Q: The target is the epsilon chain of a bacterial ATP synthase, or possibly one domain of it.

Its sequence is: MRLKIHTVHGMVFDGQVEKVELPSKVGMLCILPQHNPLTAMVIPGIVRFVPEEKKGSEFLSDTEFLFEDEKIAMAVGEGFMYTDGQAVVLFVASATVSPKTDQQVLEEMKTDLEKQIADIKASGNQEEIERAYLNLQKLTADLQLLRIKERKSGKKAG

The starting minibinder, 65 residues long, is: DDDEDSEELFRKVFKIPKKIFEGDSDEDEIIAELSDLSKKDLKLVLEFFGSFLPPSIIKLIIRAL

The predicted pose of the binder on its target:
Amino acid sequence: MRLKIHTVHGMVFDGQVEKVELPSKVGMLCILPQHNPLTAMVIPGIVRFVPEEKKGSEFLSDTEFLFEDEKIAMAVGEGFMYTDGQAVVLFVASATVSPKTDQQVLEEMKTDLEKQIADIKASGNQEEIERAYLNLQKLTADLQLLRIKERKSGKKAG
Amino acid sequence: DDDEDSEELFRKVFKIPKKIFEGDSDEDEIIAELSDLSKKDLKLVLEFFGSFLPPSIIKLIIRAL
């Protein structure tokens, strides 16, 4: 099964995979080969997939993906998913492959955003509220991905 | 900041397939929103969402390019 992950800057991953796990508005989806055609809205969170060719994909050789056992994990923003059972295509607002920011900085950004959401809920419109929650969900996913990265380096996640 | 600009651009072009998927708009509304997009934005809509758009919308995008 072919997985393609796109952002507006281009493709983040294109390769053969055994399965894909992704967060959607209807819950966590697991897509296997020959899945019935499905379209779904992707919510910010962690996408996990099992590559068939761990060394054969151009993206695997050019990018330091984070592995959790046999699965690659990346954080994605809001998006859209399509599958016809032979391919899975994700279009996402953002994708984090390897977090560059310190855990403490990300936690401070999360706390600041939570405070901003409280203010926006009091005086903001629904579009502003939705956008702020989506940003918070993505930041939470980045923190989760950073904990995976630091566990591999031998550091404990706080 | 490139990441913030990218997310805003994504949401601008994502409005169209989101409306189609959620079933909240008619074809005339979608055509009007396409008319407000630049050629660069129309190329992104086709590249990202061409497989999910009605053939009539795809033809309009191609003609505008």

What is the site like?

A: It centres on target strands bearing Met41, Phe80, Tyr82 and Phe91, with charged residues such as Lys25, Glu130 and Arg131 in adjoining loops and helices. All structures and outcomes here are computed, not measured, and real binding may differ.

Q: What does Phe21→Asn/Phe48→Tyr do in the first trial?

A: It ranks worse than the start, which remains the running best. The substitutions lie in binder helices 1 and 3, but neither design docks reliably, so contacts cannot explain the result.

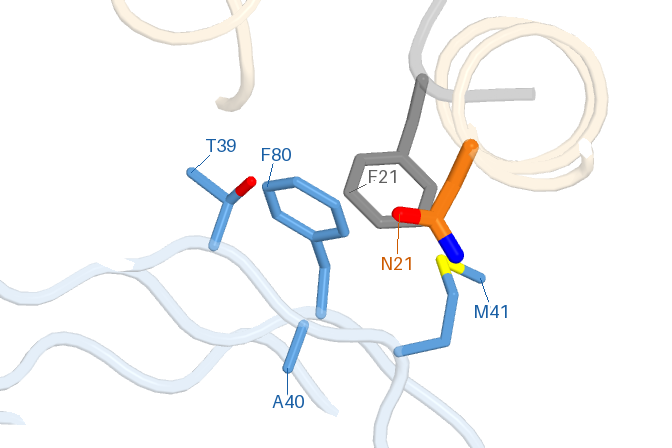
Phe21→Asn, with the old side chain gray, the new one orange, and target Thr39, Ala40, Met41 and Phe80 blue. Throughout, dashed lines are the polar contacts of just the one model drawn; the text goes by what most predictions agree on, which may be fewer bonds.

Q: And Ser6→Ala/Phe21→Arg/Phe52→Leu?

A: This set is predicted to be deleterious and is dropped. It alters the same two helices, and the binder's placement stays too uncertain to interpret.

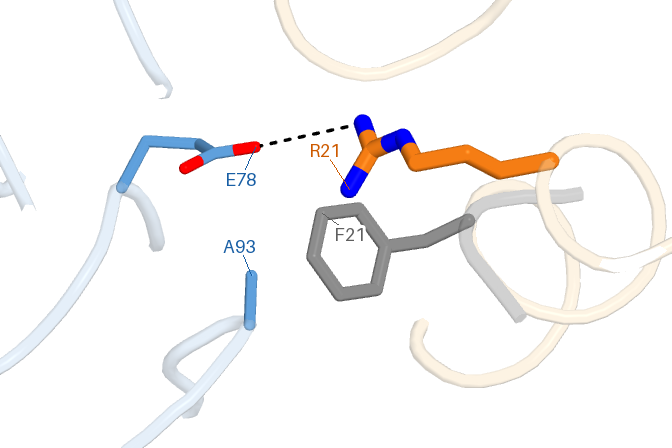
Phe21→Arg near target Glu78 and Ala93, with the old binder overlaid on the new pose.

Q: What about Arg11→Met/Phe48→Tyr?

A: It also ranks worse than the start, again without a dependable pose. Binder Tyr48 appears in two losing trials, but never alone, so it cannot be singled out.

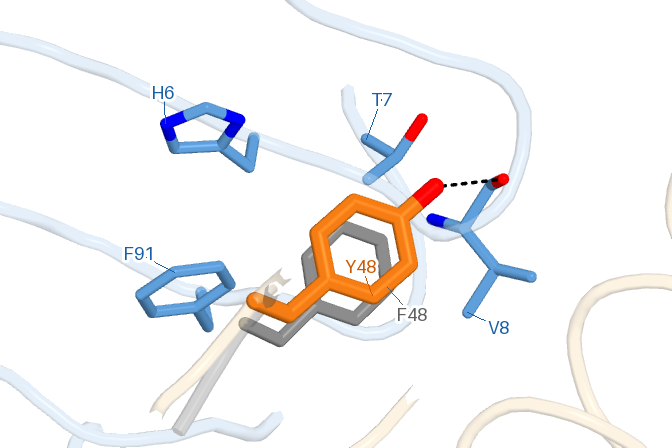
Phe48→Tyr with target His6, Thr7, Val8 and Phe91.

Q: How does Pro17→Met/Phe21→Ile fare?

A: It is predicted to improve binding and becomes the running best. Helix 1 now has a defined placement, with Met17 against target Phe80 and Ile21 over target Thr39, Ala40 and Met41. Removing proline may steady the helix while both nonpolar side chains cover the strands, though their contributions are not separated.

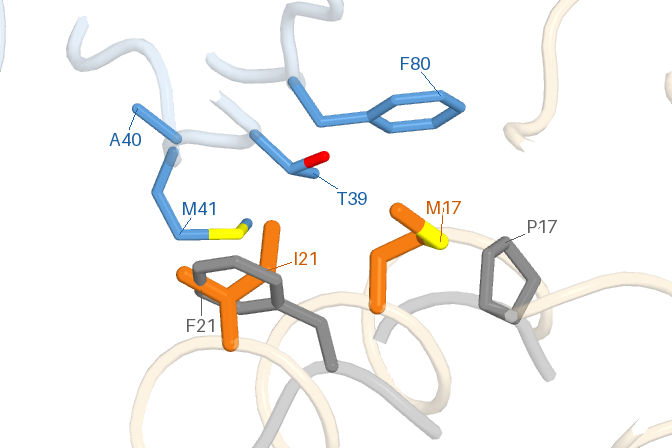
Pro17→Met/Phe21→Ile with target Thr39, Ala40, Met41 and Phe80.

Q: What comes of Ser6→Arg/Phe49→Tyr/Phe52→Ala?

A: The design ranks better, and all three carry forward. In helix 3, Tyr49 keeps the old ring's contact with target Phe91, while the smaller Ala52 retains target Val89 and Phe91 but loses His6. Binder Arg6 only grazes the target, as serine does. These contacts leave the gain unexplained.

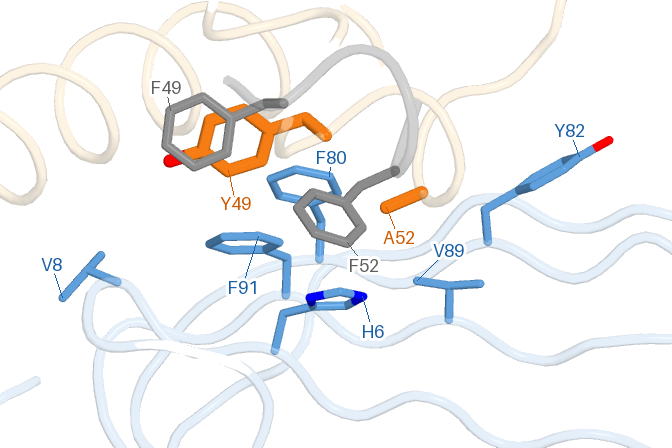
Phe49→Tyr/Phe52→Ala with target His6, Val89 and Phe91 among the residues shown.

Q: And Ser51→Glu/Leu53→Ile?

A: The pair is predicted to be beneficial and is kept. Where serine makes only faint contact, Glu51 forms a salt bridge with target Lys4 and rests on target Val89. Loop residue Ile53 touches target Phe80 less than leucine does, but binder Ala52 now reaches that ring. The new charge pair plausibly helps.

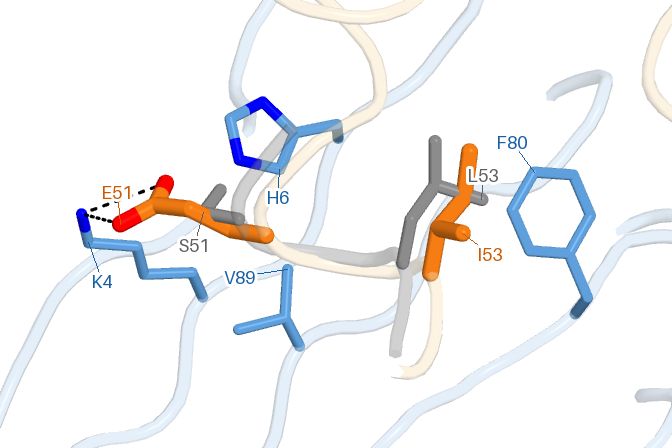
Ser51→Glu/Leu53→Ile with target Lys4, His6, Phe80 and Val89.

Q: What happens with Arg11→Ala/Glu51→Gly?

A: It is predicted to impair binding, so the running best stands. Ala11 loses arginine's contact with target Arg131, and Gly51 gives up the bridge to target Lys4. Glycine may also loosen helix 3.

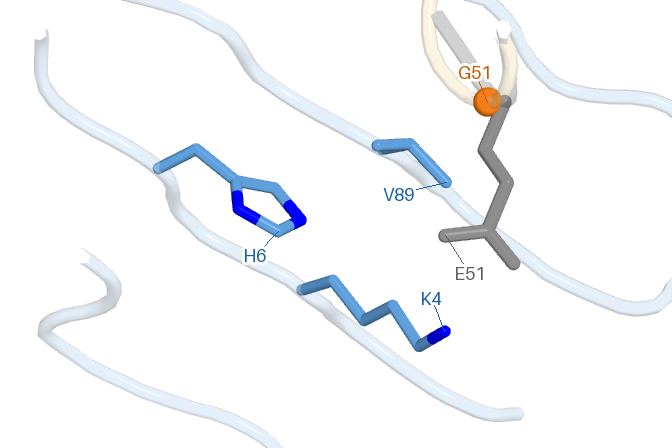
Glu51→Gly with target Lys4, His6 and Val89.

Q: How about Phe10→Tyr/Tyr49→Arg?

A: That ranks far worse and is discarded. In helix 1, Tyr10 keeps phenylalanine's contacts with target Val8, Phe91, Val92 and Ala93, adding a hydrogen bond to the backbone of target Glu78. Arg49, however, leaves target Phe80 and Phe91, and packing is lost elsewhere too. A charged side chain probably suits that aromatic patch poorly.

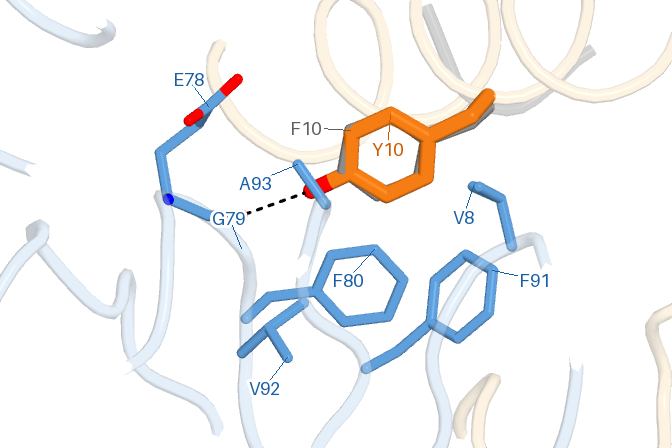
Phe10→Tyr with target residues including Val8, Glu78 and Phe91.

Q: What does Lys18→Arg/Glu22→Tyr/Tyr49→Asp do?

A: It is predicted to be strongly deleterious, and nothing is kept. Arg18 preserves lysine's contacts with target Met41 and Glu130, but Tyr22, further along helix 1, loses the salt bridge to target Lys25. Asp49 trades target Phe80 and Phe91 for His6. Either loss could matter, and both charges at binder position 49 now accompany large setbacks.

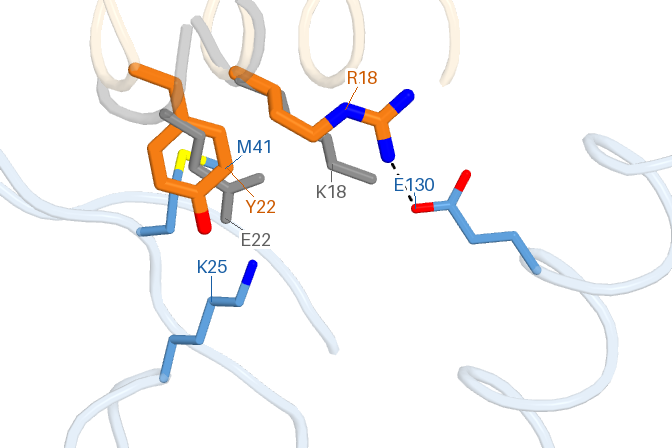
Lys18→Arg/Glu22→Tyr with target Lys25, Met41 and Glu130.

Q: And Phe14→Trp/Met17→Arg/Glu22→Lys?

A: This ranks far below the running best. The bulkier Trp14 keeps target Glu78 and Gly79 but exchanges Met41 for Leu134. Arg17 abandons target Phe80 for Met41 and a salt bridge with Glu130. Lys22 loses its hold on the target, perhaps repelled by target Lys25. The new bridge apparently cannot offset these disruptions along helix 1.

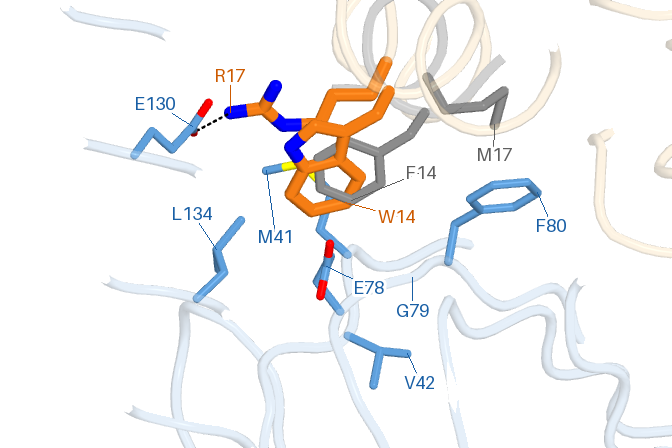
Phe14→Trp/Met17→Arg with target residues including Met41, Phe80, Glu130 and Leu134.

Q: Where does Arg11→Tyr/Tyr49→Met/Glu51→Leu land?

A: It is predicted to be neutral, leaving the running best unchanged. Tyr11 removes a positive charge beside target Arg131 and hydrogen-bonds to target Glu78, while Leu51 forfeits the bridge to target Lys4, so the effects may cancel. Met49 still meets target Phe80 and Phe91, suggesting that a ring is not essential there.

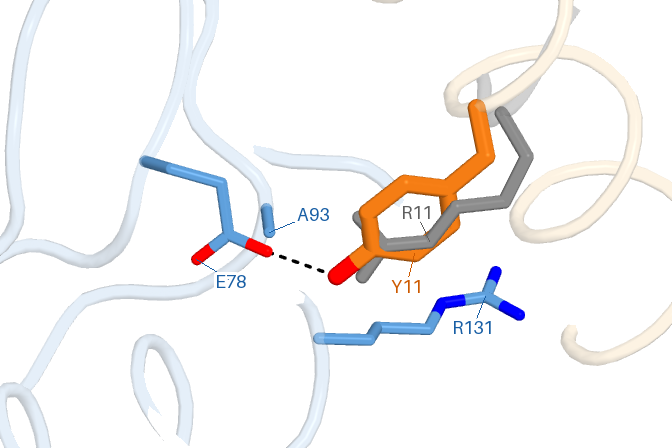
Arg11→Tyr with target Glu78, Ala93 and Arg131.

Q: What about Phe14→Gln/Phe48→Leu/Pro54→Leu?

A: Binding is predicted to be greatly impaired, and the set is dropped. Gln14 stays against target Met41 and Glu78 but loses Gly79. Binder Leu48 and Leu54 keep their predecessors' contacts, while binder Glu22 and Pro55 lose packing. Replacing a flat nonpolar ring with an amide is a plausible cause, though the loop proline may matter too.

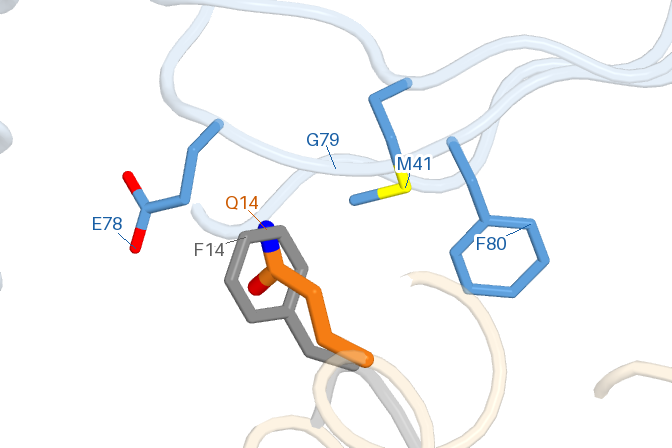
Phe14→Gln with target Met41, Glu78, Gly79 and Phe80.

Q: How does Arg6→Leu/Phe10→Trp/Arg11→Glu compare?

A: It ranks worse and is set aside. Trp10 adds target Gly79 and Phe80 to the old ring's contacts, Glu11 only brushes target Arg131, and binder position 6 remains peripheral. Broader contact need not mean a better fit, and losing arginine's packing may contribute.

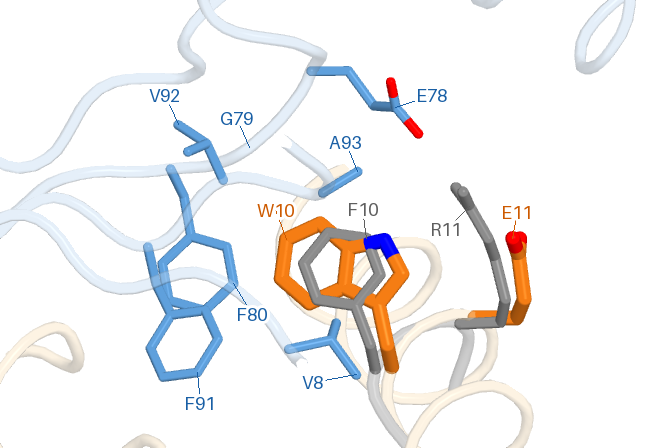
Phe10→Trp/Arg11→Glu with target residues including Val8, Gly79, Phe80 and Phe91.

Q: And Asp1→Ser/Phe48→His?

A: This pair is predicted to be beneficial and joins the running best. Neither new residue holds onto the target, and of the old ones only Phe48 skims target Phe91, so the effect may be indirect. Binder Tyr49 gains packing and a hydrogen bond to the backbone of target Val8, and the backbone of binder Glu51 bonds to target Tyr82. Some contact with target Phe80 and Val89 is lost.

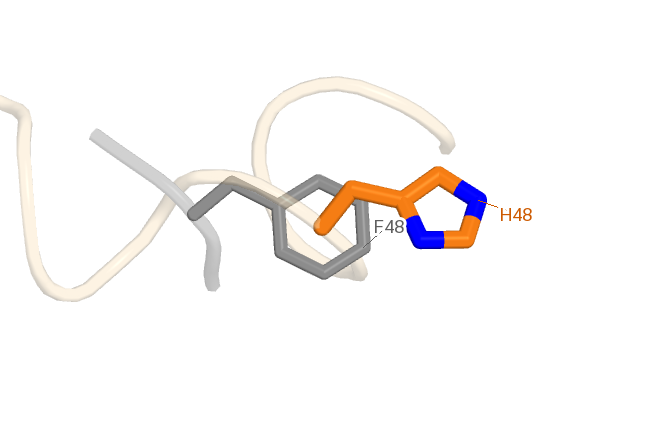
Phe48→His, with no target residue near enough to draw.

Q: What follows from Arg11→Asp/Glu22→Trp/Ile53→Val?

A: The design ranks worse, so none carries forward. Asp11 turns a like-charge pairing with target Arg131 into a salt bridge. However, Trp22 lies against target Lys25, Met41 and Ile43 without glutamate's bridge, and the shorter Val53 loses isoleucine's packing on target Phe80 and Phe91. Those losses seem to outweigh the gain.

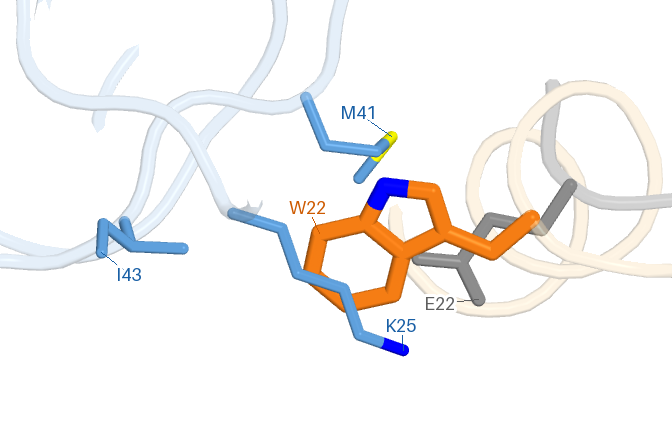
Glu22→Trp with target Lys25, Met41 and Ile43.

Q: How does Val13→Ile/Glu33→Met/His48→Leu do?

A: It is predicted to improve binding and is kept. Ile13 in helix 1 meets target Phe80, as valine does. Binder positions 33, in helix 2, and 48 have no lasting target contact before or after, and binder Pro54 loses target Phe80. The contacts offer no clear explanation.

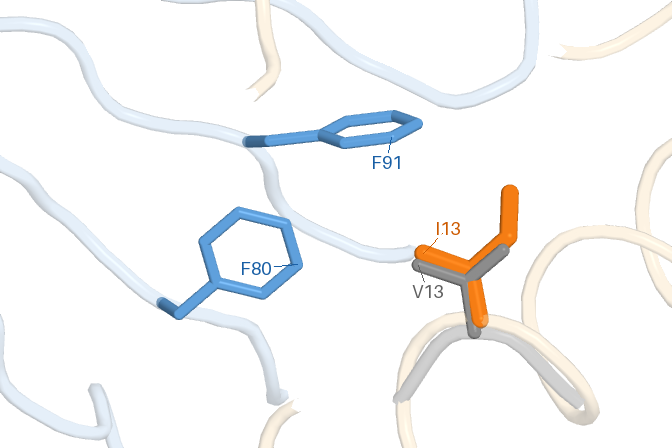
Val13→Ile with target Phe80 and Phe91.

Q: Which design is best overall?

A: The one from that trial, which ranks far better than the start and has a confidently predicted interface. It carries Asp1→Ser/Ser6→Arg/Val13→Ile/Pro17→Met/Phe21→Ile/Glu33→Met/Phe48→Leu/Phe49→Tyr/Ser51→Glu/Phe52→Ala/Leu53→Ile.

Its sequence is: SDDEDREELFRKIFKIMKKIIEGDSDEDEIIAMLSDLSKKDLKLVLELYGEAIPPSIIKLIIRAL

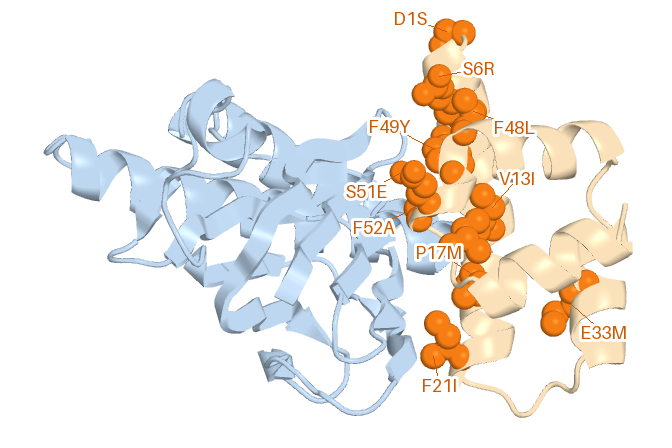
The whole final complex, with the target pale blue, the binder pale orange and side chains that differ from the start as orange spheres.

Q: What does this target want from a binder?

A: The predictions favor a nonpolar face on helix 1: Phe10 against target Val8 and Phe91, Ile13 and Met17 against target Phe80, and Phe14 and Ile21 around target Met41. Beside it, binder Lys18 and Glu22 pair with target Glu130 and Lys25, respectively. Helix 3 and the residues after it complete the interface with a large uncharged side chain at 49, a small Ala52, Ile53 over target Phe80 and Phe91, and prolines against target Tyr82.

Because the substitutions come in groups, individual preferences are inferences. Still, the predictions favor avoiding charge at binder positions 17 and 49, glycine at 51, and replacement of Phe10, Phe14 or Glu22, even when a new salt bridge or hydrogen bond comes in exchange.